The target is a DUF2922 domain-containing protein from Ruoffia.

Target sequence: MFYLQTKTRRGTMNKEFLSASLKLTAINPVTEKKTTVTLNDLTQDAPVEDVEAVRNALQSVIEEPIATVEAVHTFAFA

Starting binder sequence: SFAKKWALNKARRARSVMLSMPRIPALALKAMAEYVGMQEPEFRPIFDEVLKKLGGKNPLTKEDVEKAIDEMEERIEALN

Modelled complex:
């Protein structure tokens, strides 16, 4: 019997999900002025249905039509 | 004033969104604060201060978000 700590994984890098955010861009159809709202704390695997529901719900707050919805994922290699 | 009434309407709409999307109540609050603060910068200090009180709490409950919206509305109403 040996209690061994001869193997460590400190030299092996892993890709680790850190965060995701949702970026919604609305465009004023007259002035073409862009308004971008960023919503943090998105889950990595947010379903498209949930993203669509968020966009549709936020359209009732944001007066300008929302033209694009983007997800931004951040990963760390450690 | 017109700016105040407009901002209060957006807070009311954010409350409605929060109630319709119970899994992500903080998103409605954050979206309203960012949108209104961009359109009417005089309200941004209010939003920043209220959001700062919530910034360390995780997870945010529906009650936490409702109280934050209530405080934002109250402080918008009181602004000179």
């Amino acid at each position: 019997m040996f209690y061994l700590q001869t193997k460590t994984r400190r030299g092996t890098m892993n890709k680790e999900f850190l965060s995701a955010s949702l970026k919604l861009t609305a465009i004023n159809p007259v002035t073409e002025k862009k308004t971008t709202v960023t919503l943090n704390d998105l889950t990595q695997d947010a379903p498209v249905e949930d993203v669509e529901a968020v966009r549709n719900a936020l359209q009732s707050v944001i007066e300008e039509p929302i033209a694009t919805v983007e997800a931004v994922h951040t990963f760390a290699f450690a | 004033s017109f700016a105040k009434k407009w901002a209060l309407n957006k807070a009311r709409r954010a409350r409605s969104v929060m109630l319709s999307m119970p899994r992500i109540p903080a998103l409605a609050l954050k979206a309203m604060a960012e949108y209104v603060g961009m359109q009417e910068p005089e309200f941004r200090p209010i939003f920043d201060e209220v959001l700062k009180k919530l910034g360390g709490k995780n997870p945010l409950t529906k009650e936490d978000v409702e109280k934050a919206i209530d405080e934002m509305e109250e402080r918008i109403e009181a602004l000179n």

All structures and effects on binding described here are computed rather than measured, and reflect how a structure prediction model judges the interface.

## Mutant 1: A31V

What happens when A31V places a branched side chain in the binder's second helix?

The mutation is predicted to impair binding. Binder Ala31 lightly touches a hydrophobic patch formed by target Val37, Leu39 and Leu58, and with valine the binder has no reliable placement. Valine suits the patch chemically, so the likely problem is its extra bulk or its weaker preference for helices. The starting design remains the current lead.

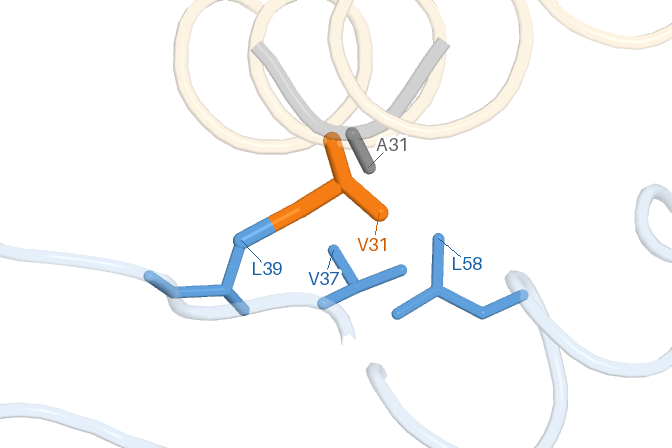
A31V is shown beside target Val37, Leu39 and Leu58, with the old side chain gray, the new one orange and the target's residues blue. Here and below, any dashes link polar atoms that lie close in one sampled model; the text counts only contacts that most of the models share.

## Mutant 2: M32D

How does M32D, one position further along the same helix, affect the design?

It is predicted to impair binding and is dropped. Binder Met32 rests against target Val61, whereas the mutant yields no dependable complex. Aspartate is short and charged, so it probably gives up that hydrophobic contact while being costly to shield from water.

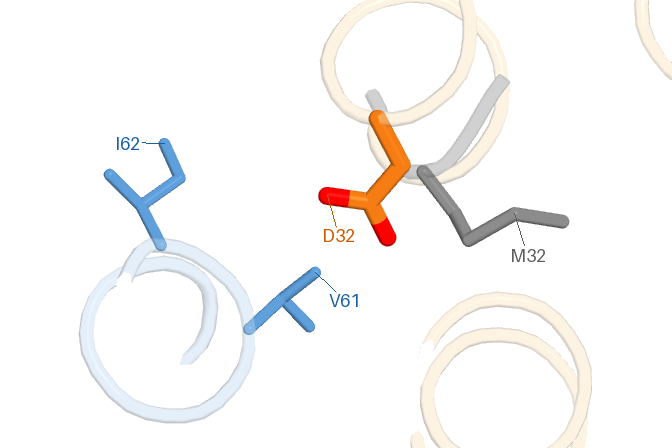
M32D is overlaid on the earlier design's pose, near target Val61 and Ile62.

## Mutant 3: A31Y and Y35H

What comes of making A31Y and Y35H together, a turn apart in the second helix?

The pair is predicted to impair binding, so the current lead stays. Binder Tyr35 lies against target Val61 and Ile62 and hydrogen bonds to target Glu64 and the backbone of Glu63. Histidine may not reproduce these contacts, and tyrosine may crowd the space around binder Ala31. The mutant's position is uncertain, and the two effects cannot be separated.

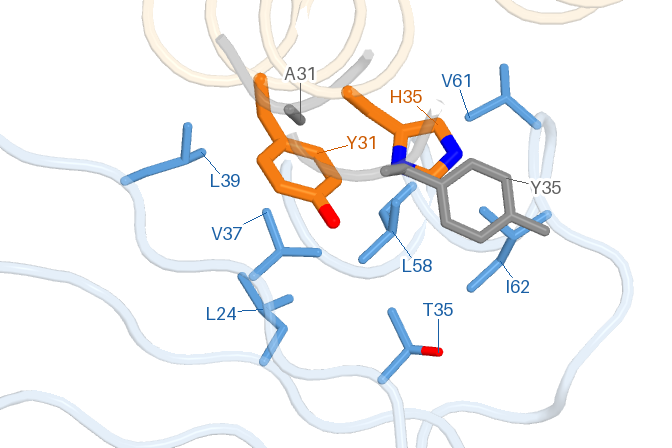
A31Y and Y35H appear with target residues including Val37, Leu39, Leu58, Val61 and Ile62.

## Mutant 4: A31L

How does the binder respond to A31L, which brings in a hydrophobic residue that favors helices?

Impaired binding is predicted, and Ala31 is retained. Its light contacts with target Val37, Leu39 and Leu58 give way to a poorly defined complex. Since leucine is comfortable in a helix, size now seems a better explanation for both this result and that of valine.

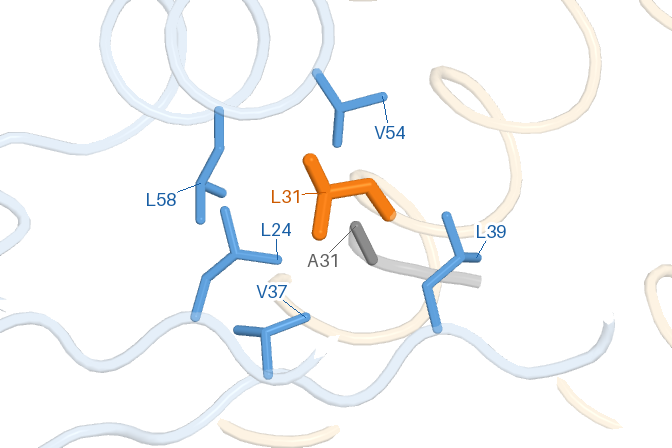
A31L is drawn among target Leu24, Val37, Leu39, Val54 and Leu58.

## Mutant 5: K30L

What is the effect of K30L, which trades a charge in the second helix for a hydrophobic group?

This mutation is predicted to impair binding and is not kept. Binder Lys30 forms a salt bridge with Asp41 in a target loop. Leucine cannot make that bridge, and it may also sit poorly beside an acidic residue. With no trustworthy placement for the mutant, either explanation remains possible.

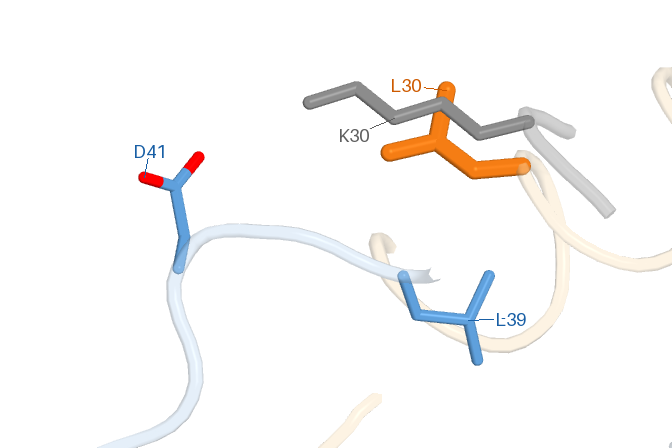
K30L is shown next to target Leu39 and Asp41.

## Mutant 6: I24S and L27A

What follows when I24S and L27A shorten side chains in the second helix and the loop before it?

Together they are predicted to impair binding, and neither is carried forward. In the loop, binder Ile24 grazes target Val54, while binder Leu27 in the helix presses against target Leu39. The mutant no longer settles convincingly on the target. Lost hydrophobic surface is a plausible cause, though either mutation could be responsible.

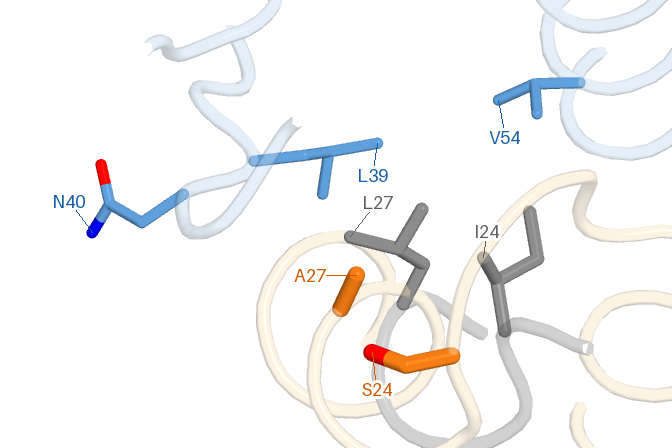
I24S and L27A are overlaid on the earlier design's pose, with target Leu39, Asn40 and Val54.

## Mutant 7: M21E

Does M21E, which adds a negative charge to the loop after the first helix, change the prediction?

Predicted binding is essentially unchanged, so the current lead keeps methionine. Binder Met21 lies against Ala53 and Val54 of the target helix. Glu21 only brushes target Ala53, but binder Ile24 now rests on that residue too. This new contact may offset what methionine gives up.

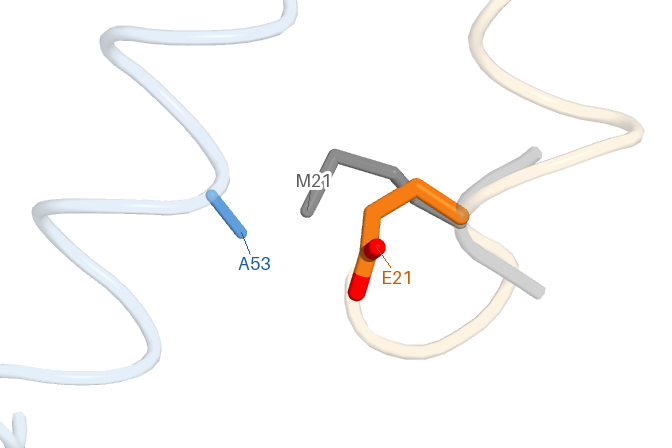
M21E is shown near target Ala53, with the old binder overlaid on the new pose.

## Mutant 8: K10G

What does removing a side chain from the first helix with K10G do?

The prediction is impaired binding, and Lys10 stays. This binder lysine lies along target Glu63 and forms a salt bridge with it. Glycine can do neither and also tends to loosen helices. Any of these losses could explain why the mutant lacks a well-defined position on the target.

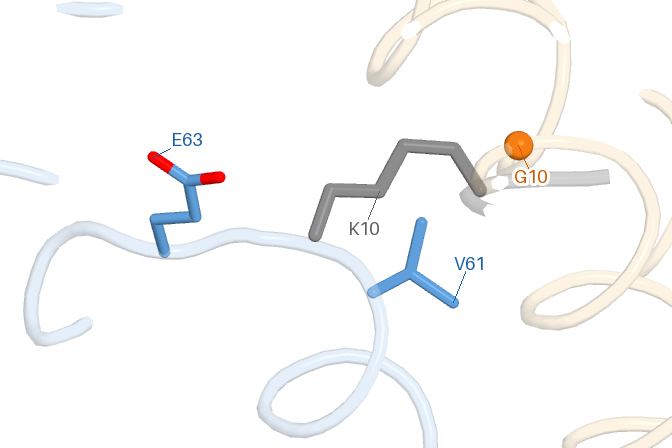
K10G is overlaid on the earlier design's pose, beside target Val61 and Glu63.

## Mutant 9: A31P

How does the compact ring introduced by A31P fare in the second helix?

Proline is predicted to impair binding and is set aside. No reliable arrangement replaces the light contacts of binder Ala31 with target Val37, Leu39 and Leu58. Proline is bulkier than alanine and lacks the backbone hydrogen that a helix uses for bonding, so it may add distortion to crowding.

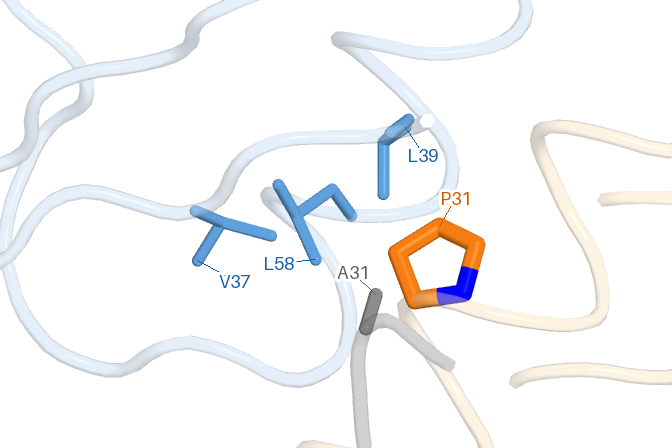
A31P is drawn with target Val37, Leu39 and Leu58.

## Mutant 10: R23M and A31L

What happens when the loop mutation R23M accompanies A31L?

The combination is predicted to impair binding, leaving the current lead in place. Binder Arg23 has no consistent target contact in that design, and the mutant's contacts are too uncertain to read. A31L is unfavorable by itself, so crowding near target Val37, Leu39 and Leu58 could suffice. R23M does not rescue it, and its own effect is unknown.

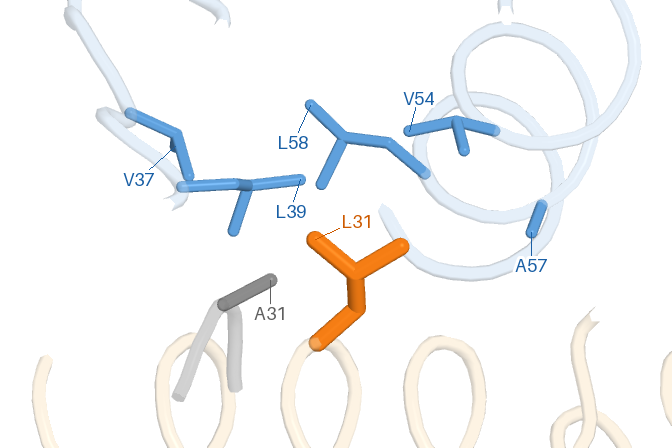
A31L appears beside target Val37, Leu39, Val54, Ala57 and Leu58.

## Mutant 11: R13W

How does R13W, which puts a broad aromatic ring on the first helix, affect the interface?

It is predicted to impair binding, so arginine is retained. Binder Arg13 leans on target Val61, as arginine's long, flexible side chain can do despite its charged tip. Tryptophan leaves the complex unresolved, perhaps because its rigid ring cannot fit the same space.

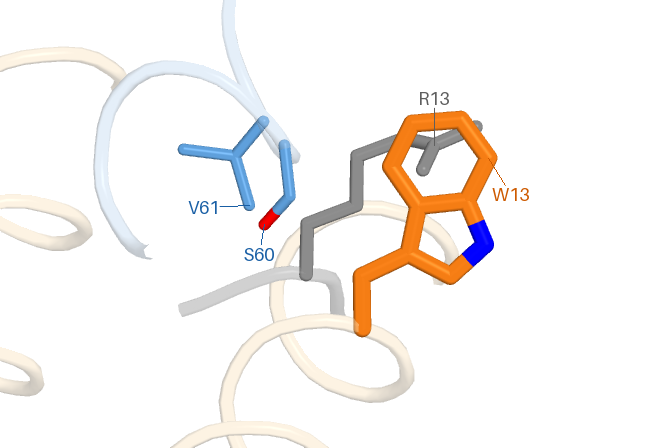
R13W is shown with target Ser60 and Val61.

## Mutant 12: I24K

What results when I24K adds a positive charge to the loop between the first two helices?

Binding is predicted to be impaired, and the starting design is still the current lead. Binder Ile24 makes only glancing contact with target Val54, yet the lysine mutant cannot be placed reliably. So light a contact hardly explains the result, although a charge may be unwelcome near this nonpolar surface.

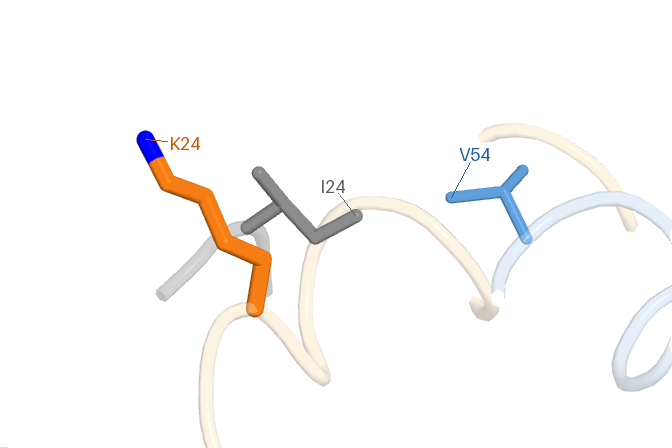
I24K is drawn next to target Val54.

## Mutant 13: V17A and E77K

What is the combined effect of V17A in the first helix and E77K in the fourth?

The pair is predicted to improve binding greatly, and this mutant becomes the current lead. Binder Val17 sits against target Ala57, whereas Ala17 just brushes target Ser60. New contacts appear elsewhere, with binder Pro25 resting on target Asp50 and binder Glu34 on target Leu39.

A smaller residue at position 17 may let the binder settle differently against the target. Binder position 77 has no consistent target contact before or after, but its charge reversal could affect the fold or long-range attraction. Neither mutation is tested alone, so the gain belongs to the pair.

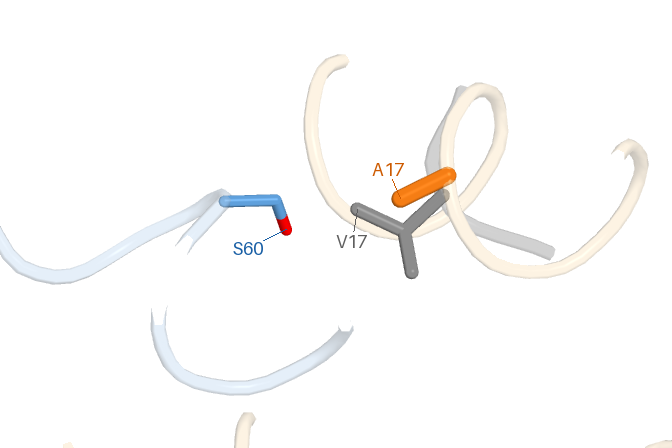
V17A is shown near target Ser60, with the old binder overlaid on the new pose.

## Mutant 14: P25R and Y35W

How does the current lead respond to P25R in the loop and Y35W in the second helix?

These mutations are predicted to impair binding severely, and both are dropped. In the current lead, binder Pro25 lies against target Asp50 and Ala53, while binder Tyr35 nestles among target Val37, Leu58, Val61 and Ile62. The mutant has no credible placement. Arginine may loosen a loop that proline holds in shape, and tryptophan may be too large for the tyrosine's site, but their separate effects are unknown.

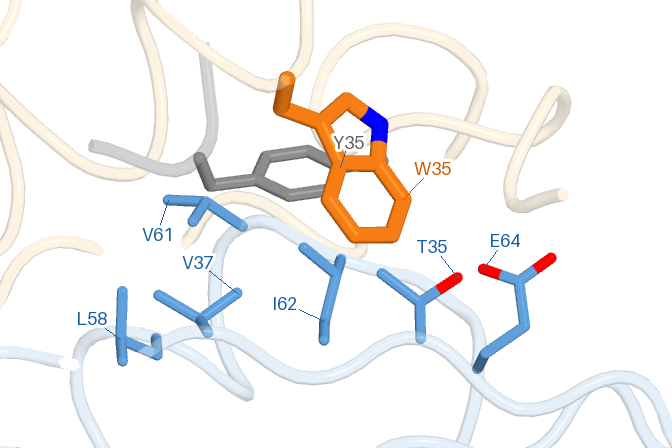
Y35W appears among target Thr35, Val37, Leu58, Val61, Ile62 and Glu64.

## Mutant 15: A28E

What does A28E do by placing a longer, acidic side chain in the second helix?

It is predicted to impair binding strongly, so the current lead keeps alanine. Binder Ala28 lightly touches Ala53, Val54 and Ala57 on the target helix, and with glutamate no stable arrangement emerges. The mutation probably forces both bulk and an unpaired charge into a tight, nonpolar space.

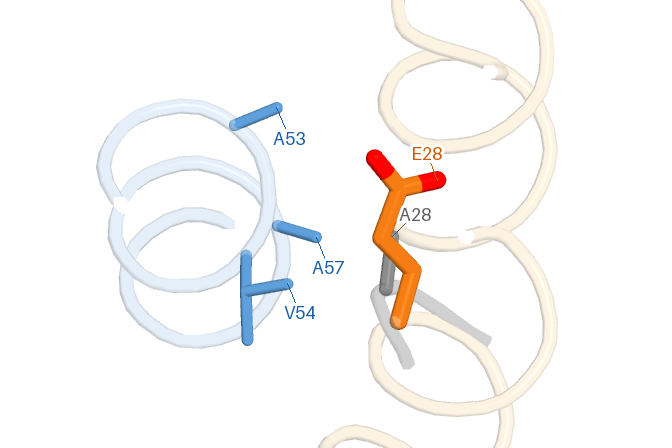
A28E is drawn with target Ala53, Val54 and Ala57.

## Mutant 16: K30S

What happens when K30S puts a small polar residue in the second helix?

The mutation is predicted to improve binding and is carried forward. In the design bearing V17A and E77K, binder Lys30 only grazes target Leu39 and Asp41, without its earlier salt bridge. Ser30 keeps a light contact with target Leu39.

These contacts do not clearly explain the gain, though shedding a long, flexible side chain that contributes little may help. K30L differs in two ways: it introduces a hydrophobic residue, and it does so in a design that still has the salt bridge.

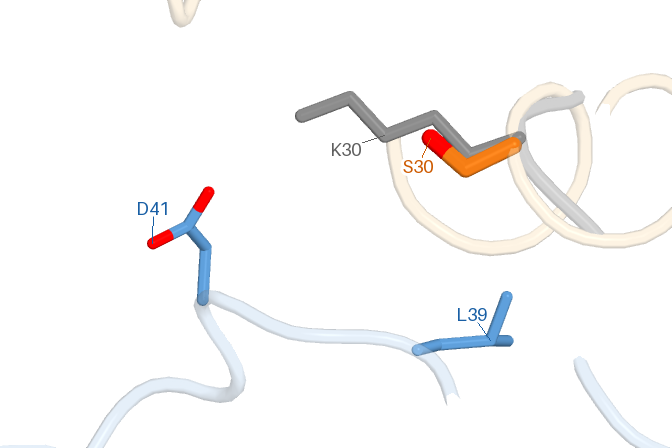
K30S is shown beside target Leu39 and Asp41.

## What this target wants from a binder

The best design overall is mutant 16, which carries V17A, K30S and E77K and is predicted to bind far better than the starting design.

Its sequence is: SFAKKWALNKARRARSAMLSMPRIPALALSAMAEYVGMQEPEFRPIFDEVLKKLGGKNPLTKEDVEKAIDEMEERIKALN

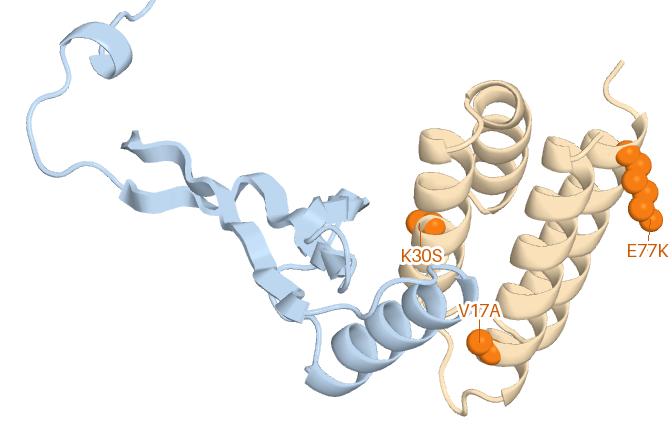
The whole final complex is shown with the target pale blue, the binder pale orange and the side chains changed by V17A, K30S and E77K as orange spheres.

The predictions favor a binder that covers the hydrophobic surface formed by the target's strand and helix. In the confidently modelled final complex, the binder's second helix does much of this work. Its aromatic Tyr35 meets target Val37, Leu58, Val61 and Ile62, and its aliphatic Leu27 meets target Leu39, Leu42 and Val54. Along the strand, binder Ala31 and Glu34 rest on target Leu39, while binder Glu34 and Met38 cover target Val37.

The binder's loop and first helix follow the target helix. Binder Met21 lies on target Ala53 and Ala57, binder Pro25 lies on target Asp50, Ala53 and Val54, and binder Arg23 forms a salt bridge with target Asp50. Further along, binder Arg13 contacts target Ser60, and binder Lys10 both rests on target Val61 and hydrogen bonds to its backbone.

On the binder, the predictions favor alanine at positions 28 and 31, hydrophobic residues at 24 and 32, and long basic side chains at 10 and 13. They also support keeping Pro25, Leu27 and Tyr35, though only through paired mutations. Ala17 and Lys77 are favored together, with serine at 30 once they are present, while position 21 tolerates glutamate in the starting design. They argue against added bulk at the close-fitting alanines, new charges at 24, 28 or 32, and glycine or proline within the contacting helices.